# Minibinder design against ribosomal protein bS16

The starting design is a 75-residue minibinder with a long loop between its first and second helices, and the prediction finds no reliable way to seat it on its target. That target is bS16, a protein of the small ribosomal subunit, from Campylobacterales. Every structure and binding outcome described here is computed rather than measured.

Target sequence: MTVIRLTRMGRKKRPFYRLAVTDSRKRRDGGWIELIGHYNPMNEEKTLVVDNERLDYWLSTGAQMSDRVKKITGR

Starting design: SPSLTVLQIRVMDLIIRLLMRAAAEAAGQEPPEEDAENLPEETVEAMQRHHERIQQMSREELERLLAALEAEEQQ

This is the structural model for those sequences.
């Protein structure tokens, strides 16, 4: 099952996230399938950067988005 | 040719990988594959600075930086 989620990095006061496509079948062995963006809540001018072409592709294959990803992308 | 957003994502991904590798090497540890919490403060600050800098760079600057980062990662 393919899930598009945020992967948290950094520290409690300074979070940084990457928007990642993951596969639950390979989660233990290989990590992400693809990184398609990043989300930096500390950057007021450009908090979200996403490759919409890749996002559209994965959604067309039936990938699910986490609740947070739905909220920040507006999809 | 890739969009400006695609270039930014690729450059940021490589910078994150190199920063995490350097931080893990300094701590005598293996770099994490997914979530990377409790990173050193200087590593988090570097990620934030690069993220802001990347948003200000031209396509030509991003292309040159991408080529340099790809060469460095292969070492």
């Amino acid at each position: 099952m393919t899930v598009i989620r945020l992967t948290r990095m950094g520290r409690k006061k300074r979070p940084f996230y990457r928007l990642a496509v993951t596969d639950s079948r390979k989660r233990r062995d290989g990590g992400w399938i693809e990184l398609i963006g990043h989300y930096n809540p500390m950057n007021e001018e450009k908090t979200l950067v996403v490759d919409n072409e890749r996002l559209d592709y994965w959604l067309s294959t039936g990938a699910q988005m986490s609740d947070r990803v739905k909220k920040i992308t507006g999809r | 040719s890739p969009s400006l957003t695609v270039l930014q994502i690729r450059v940021m991904d490589l910078i994150i990988r190199l920063l995490m590798r350097a931080a893990a090497e300094a701590a005598g540890q293996e770099p994490p594959e997914e979530d990377a919490e409790n990173l050193p403060e200087e590593t988090v600050e570097a990620m934030q600075r690069h993220h802001e800098r990347i948003q200000q760079m031209s396509r030509e600057e991003l292309e040159r930086l991408l080529a340099a980062l790809e060469a460095e990662e292969q070492q």

Each variant is built from the parent sequence, meaning the best design up to that point, and is compared with it. Replacements are always in the binder.

Variant 1. D35→Y is predicted to be neutral. The replacement trades a small acidic side chain in the binder's loop for a large aromatic one. The binder has no dependable placement with either residue, so there are no contacts to compare, and the starting design remains the parent sequence.

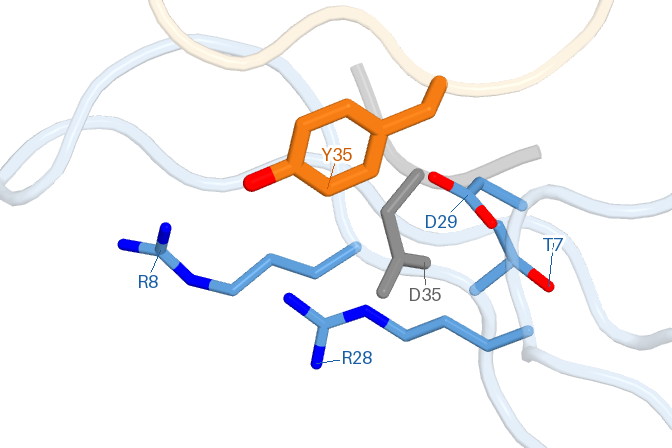
Binder replacement D35→Y with target T7, R8, R28 and D29, showing the old side chain in gray, the new one in orange and the target's residues in blue. In every panel, a dashed line is a polar contact in that particular model; the text counts only contacts that most of the models share.

Variant 2. E33→L leaves predicted binding about where it was. Another loop position loses its negative charge, this time to an aliphatic side chain. Leucine could in principle cover a nonpolar patch, but the binder's position stays uncertain, and the replacement is not kept.

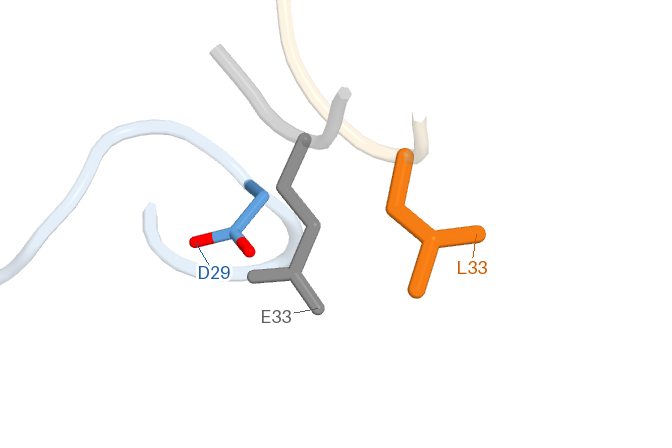
Binder replacement E33→L, shown with target D29.

Variant 3. M12→Q + E45→D comes out level with the parent sequence in the prediction. Unlike its parent, this variant has contacts that can be read: Q12, in the binder's first helix, rests against target F16 and H38, while D45, in the second, forms a salt bridge with target R14. These plausible contacts bring no clear advantage, for reasons they do not reveal. Neither replacement is carried forward.

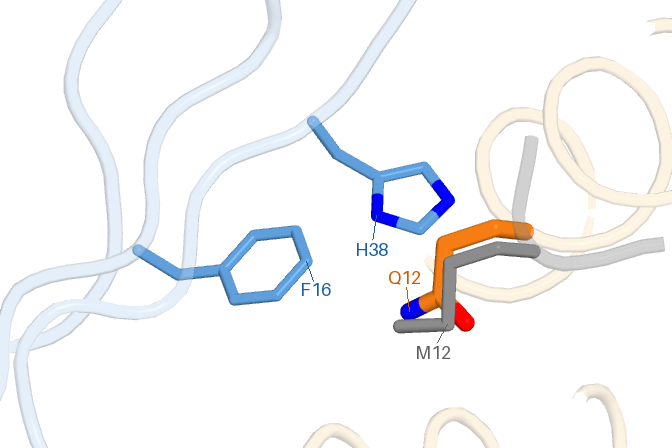
Binder replacement M12→Q, shown with target F16 and H38.

Variant 4. With I16→H + E34→R, the modelled interaction is essentially unchanged. A hydrophobic residue in the binder's first helix becomes more polar, and a charge in the loop is reversed. Neither parent nor variant docks convincingly, so the tie says little about what these positions would need in a formed interface. The parent sequence stays as it is.

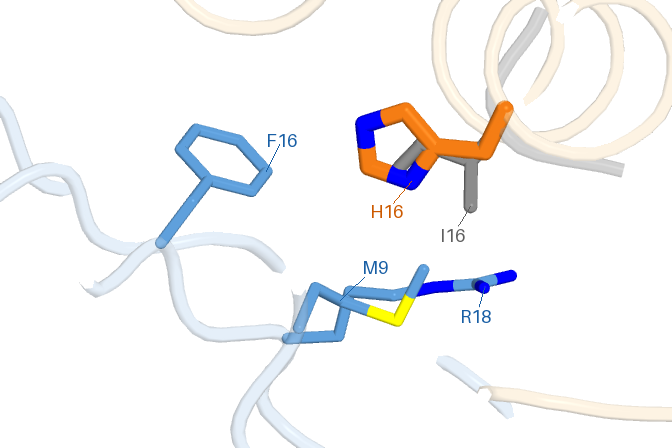
Binder replacement I16→H, shown with target M9, F16 and R18.

Variant 5. A36→Y is predicted to bind no better and no worse. Tyrosine gives the binder's loop much more surface than alanine does, yet the complex remains poorly defined. As with the earlier loop replacements, extra bulk appears insufficient to settle the binder, and A36 is retained.

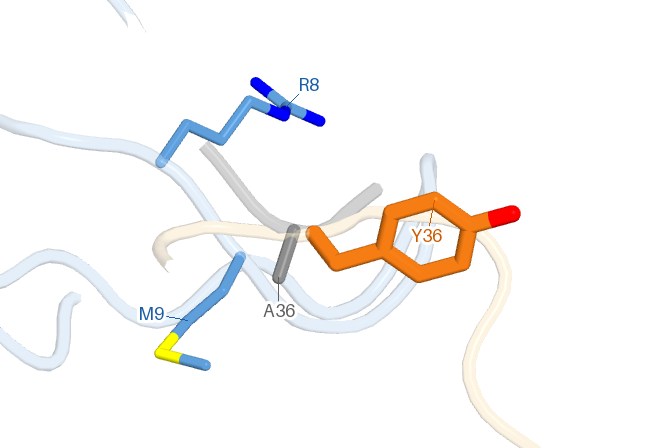
Binder replacement A36→Y, shown with target R8 and M9.

Variant 6. V44→T + Q48→H is predicted to bind far better. Both positions lie in the second helix, about one turn apart, and the previously unsettled binder now takes up a defined position. Binder T44 sits against target G10, R11 and R14. Binder H48 lies among target R14, F16 and M42, and hydrogen bonds to target N40 and to the backbone of R14 and P15.

Threonine keeps the branched shape of valine while adding a hydroxyl, which plausibly suits a polar, arginine-rich target loop. Histidine offers a flat ring that can both pack and form directional hydrogen bonds, a likely advantage where nonpolar side chains border exposed backbone. Because the replacements arrive together, this comparison cannot divide the credit. The variant becomes the parent sequence.

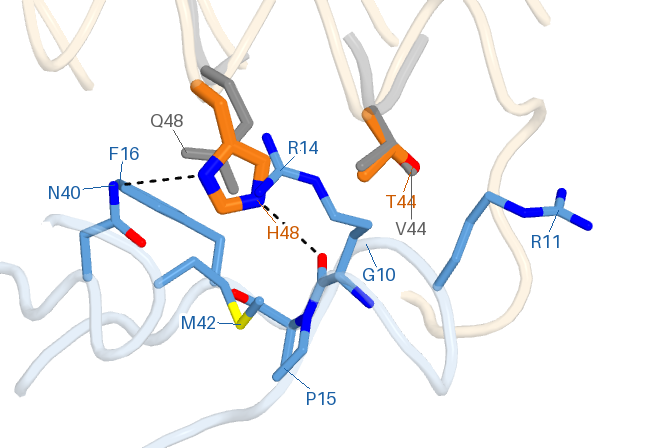
Binder replacements V44→T + Q48→H, shown with target G10, R11, R14, P15, F16, N40 and M42.

Variant 7. I9→V is predicted to bind more weakly. In the parent sequence, I9 of the first helix reaches target G37, V49 and D51. Valine, one carbon smaller, meets target I36 and H38 instead, and the hydrogen bond from binder H51 to target N40 disappears. This suggests that the size of isoleucine helps set how the binder sits on the target's strands, with consequences as far away as the second helix. I9 stays.

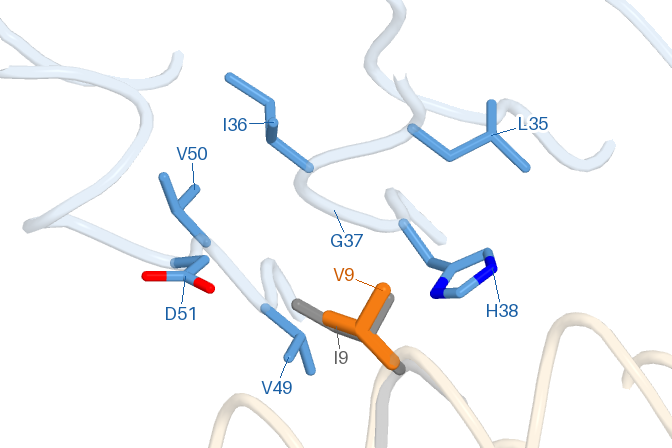
Binder replacement I9→V, shown with target I36, G37, H38, V49, D51 and their neighbours.

Variant 8. T5→L comes out behind in the prediction. Binder T5, early in the first helix, only grazes target V49, V50 and D51, whereas leucine makes fuller contact with D51. Binder I9 gains contact with target H38, but binder H51 loses both its packing and its hydrogen bond to that residue. Pressing a nonpolar side chain against an aspartate probably offers too little to pay for the rearrangement. The replacement is dropped.

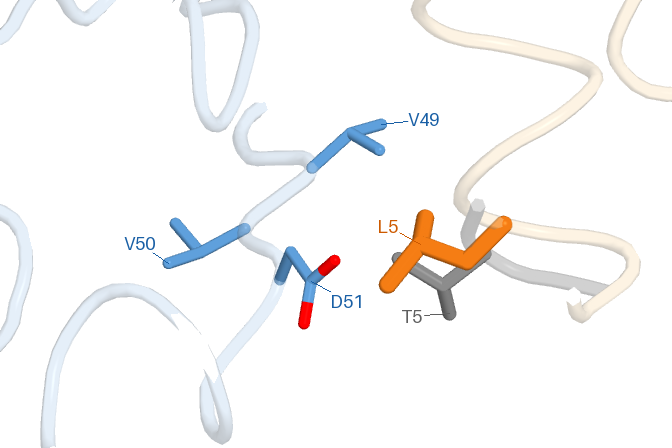
Binder replacement T5→L, shown with target V49, V50 and D51.

Variant 9. I9→Y is predicted to be strongly deleterious. Where isoleucine fits against target G37, V49 and D51, tyrosine leaves the binder without any trustworthy placement. Its long, rigid ring may be too large for the space. Taken with the valine result, this points to a site that prefers an aliphatic side chain of about isoleucine's size, and the parent sequence is unchanged.

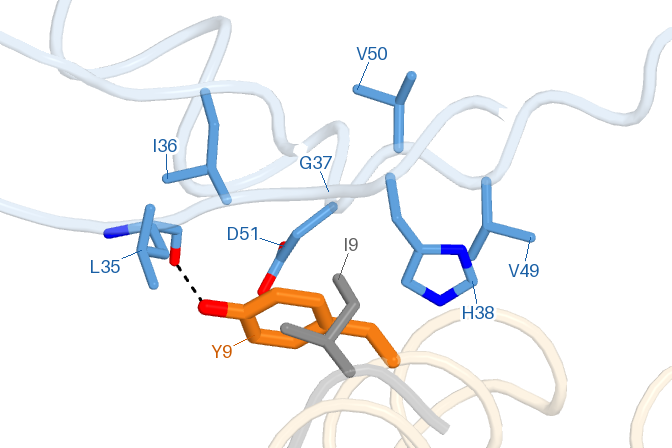
Binder replacement I9→Y, shown with target I36, G37, H38, V49, D51 and their neighbours.

Variant 10. With I16→T + T44→V, the modelled interaction gets much weaker. Binder I16 spans target M9, F16 and R18, but the smaller threonine reaches only M9. Binder V44 keeps the same target neighbours as T44, namely G10, R11 and R14, while binder H48 loses its contact with target F16. Thinner packing around F16 and the missing hydroxyl at binder position 44 could each contribute, and this pair cannot separate them. Both replacements are discarded.

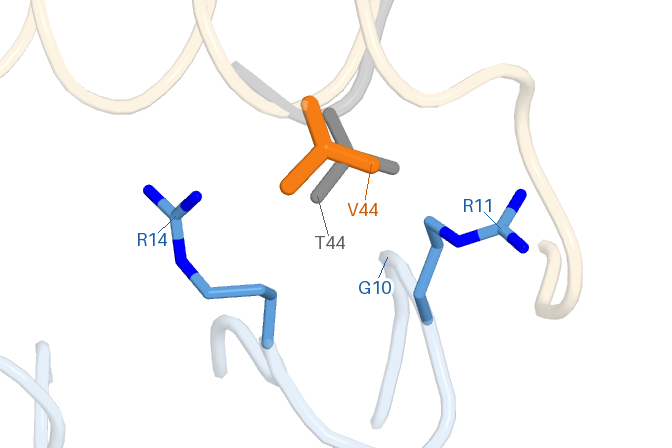
Binder replacement T44→V, shown with target G10, R11 and R14.

Variant 11. I16→E is predicted to bind worse. Glutamate forms a salt bridge with target R18 in place of isoleucine's packing across M9, F16 and R18. Elsewhere, binder Q55 gains a hydrogen bond to target H38, but binder M12 comes away from target F16 and H38, and binder D35 from target M9. The new polar contacts apparently fail to make up for the lost nonpolar cover. A charge is costly to take out of water, even with a partner nearby. The parent sequence keeps I16.

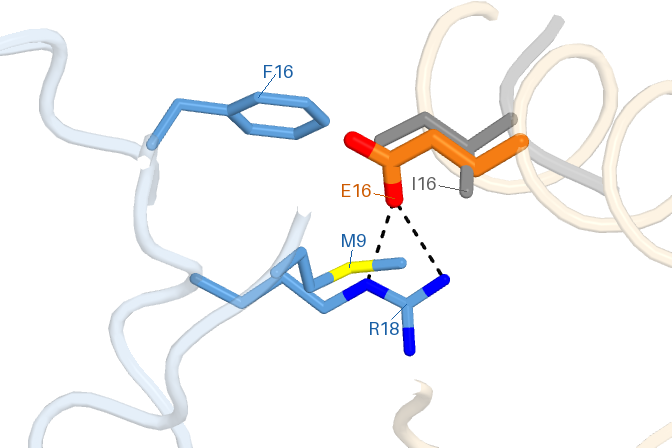
Binder replacement I16→E, shown with target M9, F16 and R18.

Variant 12. M47→I comes out far ahead in the prediction. At this position in the second helix, methionine touches target M9, whereas isoleucine lies against target F16. The binder's loop also gains a backbone-to-backbone hydrogen bond, from A36 to target G10. The improvement comes despite binder M20 losing contact with target M9, and binder H51 losing its packing and hydrogen bond with target H38.

A reasonable reading is that the shorter, less flexible side chain fits well against the aromatic ring and lets the binder's loop settle onto the target backbone. The replacement is carried forward, so the parent sequence now contains T44, I47 and H48.

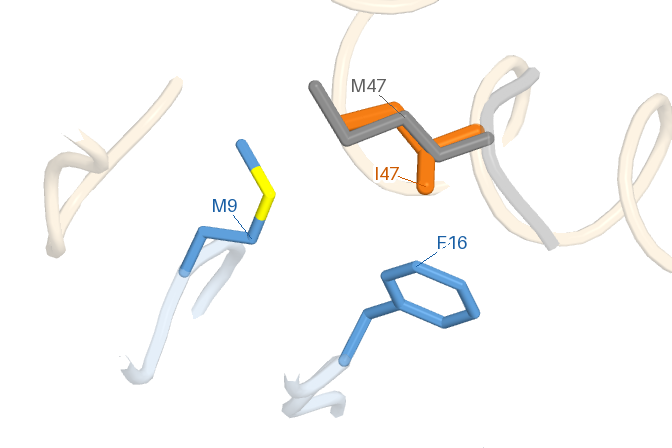
Binder replacement M47→I, shown with target M9 and F16.

Variant 13. I16→K + I47→E is predicted to bind far more weakly. Both isoleucines contact target F16 in the parent sequence, and binder I16 also meets target M9 and R18. With charges at both positions, the binder can no longer be placed reliably. Losing hydrophobic cover over F16 is a likely cause, and lysine may also be repelled by target R18, but neither replacement can be blamed individually. Neither is adopted.

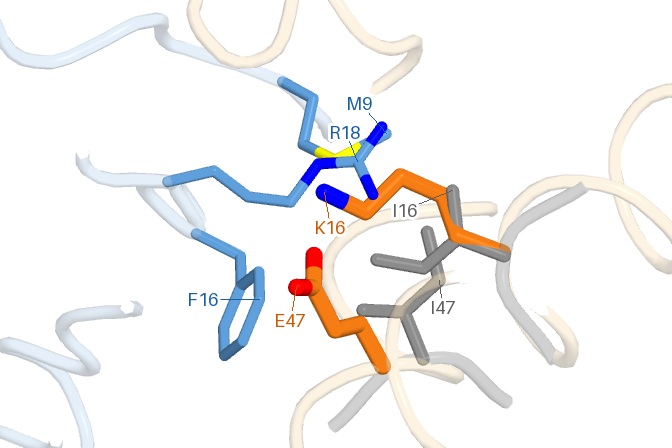
Binder replacements I16→K + I47→E, laid onto the parent's pose and shown with target M9, F16 and R18.

Variant 14. H51→M makes no appreciable difference to predicted binding. Binder H51, in the second helix, contacts target F16, N40 and T47 and hydrogen bonds to N40. Methionine gives up that bond and lies against target F16, H38 and N40.

The first helix adjusts too. Binder I9 picks up target L35 and binder M20 regains target M9, while binder R17 comes close to the like charge of target R18. Binder T5, M12 and I16 lose their contacts with target D51, F16 and M9, respectively. Gains and losses seem to cancel, and the parent sequence retains H51.

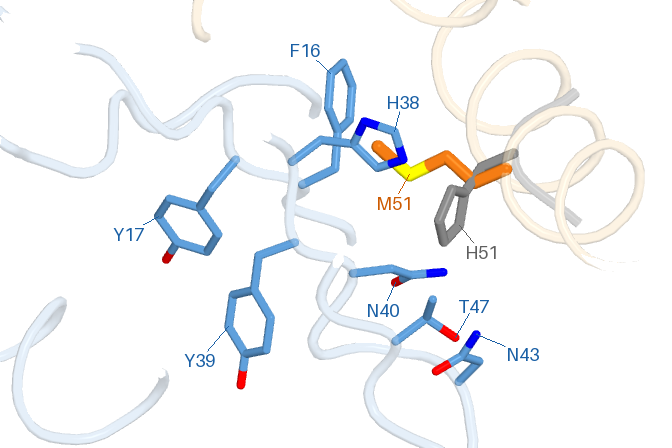
Binder replacement H51→M, shown with target residues including F16, H38, N40 and T47.

Variant 15. T44→V, on its own, is predicted to bind much worse. Valine occupies the same spot against target G10, R11 and R14, while the salt bridge between binder E45 and target R14 is lost. Since valine differs from threonine by a methyl in place of a hydroxyl, the result suggests that polarity matters here, in agreement with variants 6 and 10.

The contacts do not fully explain the size of the effect: T44 shows no hydrogen bond to the target, and the salt bridge is not among the losses in variant 10. T44 is kept.

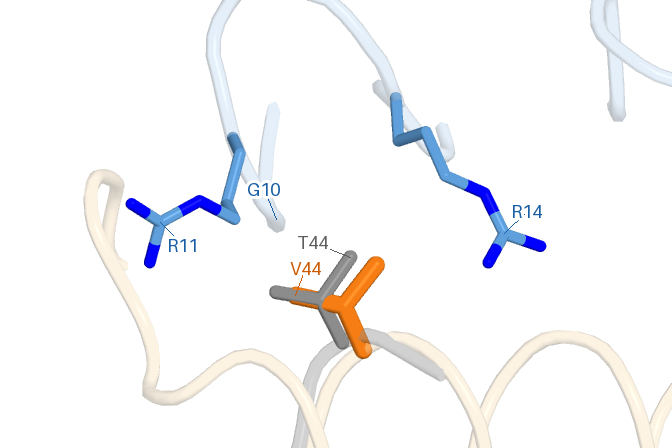
Binder replacement T44→V, shown with target G10, R11 and R14.

Variant 16. E45→D + H51→M is predicted to be neutral. Aspartate, though shorter than glutamate, preserves the salt bridge with target R14. Binder M51 again contacts target F16, H38 and N40 without histidine's hydrogen bond. Binder I9, M20 and L39 gain contact with target L35, M9 and F16, respectively, and binder T5, M12 and I16 lose the same contacts as in variant 14. Since H51→M alone is also neutral, either acid seems acceptable at binder position 45. The parent sequence is unchanged.

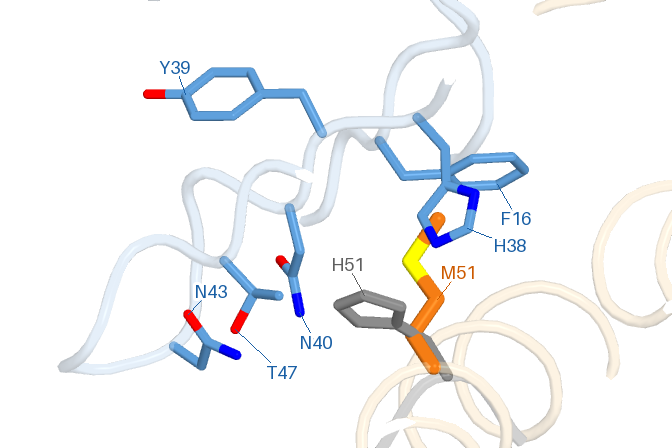
Binder replacement H51→M, shown with target F16, H38, Y39, N40, N43 and T47.

The best design overall is variant 12, which carries V44→T + M47→I + Q48→H. It is predicted to bind far better than the starting design, and its interface is modelled with confidence.

Final design: SPSLTVLQIRVMDLIIRLLMRAAAEAAGQEPPEEDAENLPEETTEAIHRHHERIQQMSREELERLLAALEAEEQQ

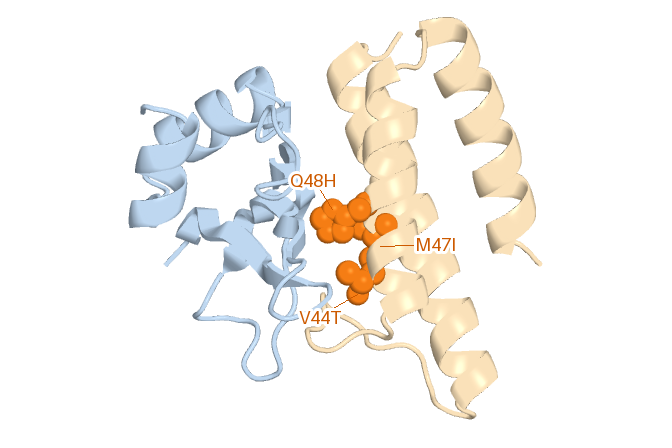
The whole final complex, with the target in pale blue, the binder in pale orange and the side chains that differ from the start as orange spheres.

Against this target, the predictions favor a hydrophobic centre bordered by polar contacts. Binder M12, I16 and I47 gather around target F16, while binder I9 fits against target I36, G37, V49 and D51. Beside this centre, the favored design has a small, hydroxyl-bearing threonine at position 44, facing target G10, R11 and R14. Its histidine at position 48 combines packing with hydrogen bonds to target N40 and the nearby backbone, although its contribution is never tested alone.

Around the edge, binder D13 and D35 pair with target R18, binder E37 with target R8, and binder E45 with target R14. The binder's loop backbone at A36, N38 and L39 hydrogen bonds to target G10. These are features of the modelled complex whose individual importance is largely untested. There is some latitude at binder position 51, which accepts methionine, and at 45, where aspartate is tolerated alongside it.

The predictions argue against shrinking binder I9 to valine or enlarging it to tyrosine, placing leucine at position 5, or removing the hydroxyl at 44. They also disfavor variants that put polar or charged residues in place of the isoleucines over target F16, even when the exchange creates a salt bridge.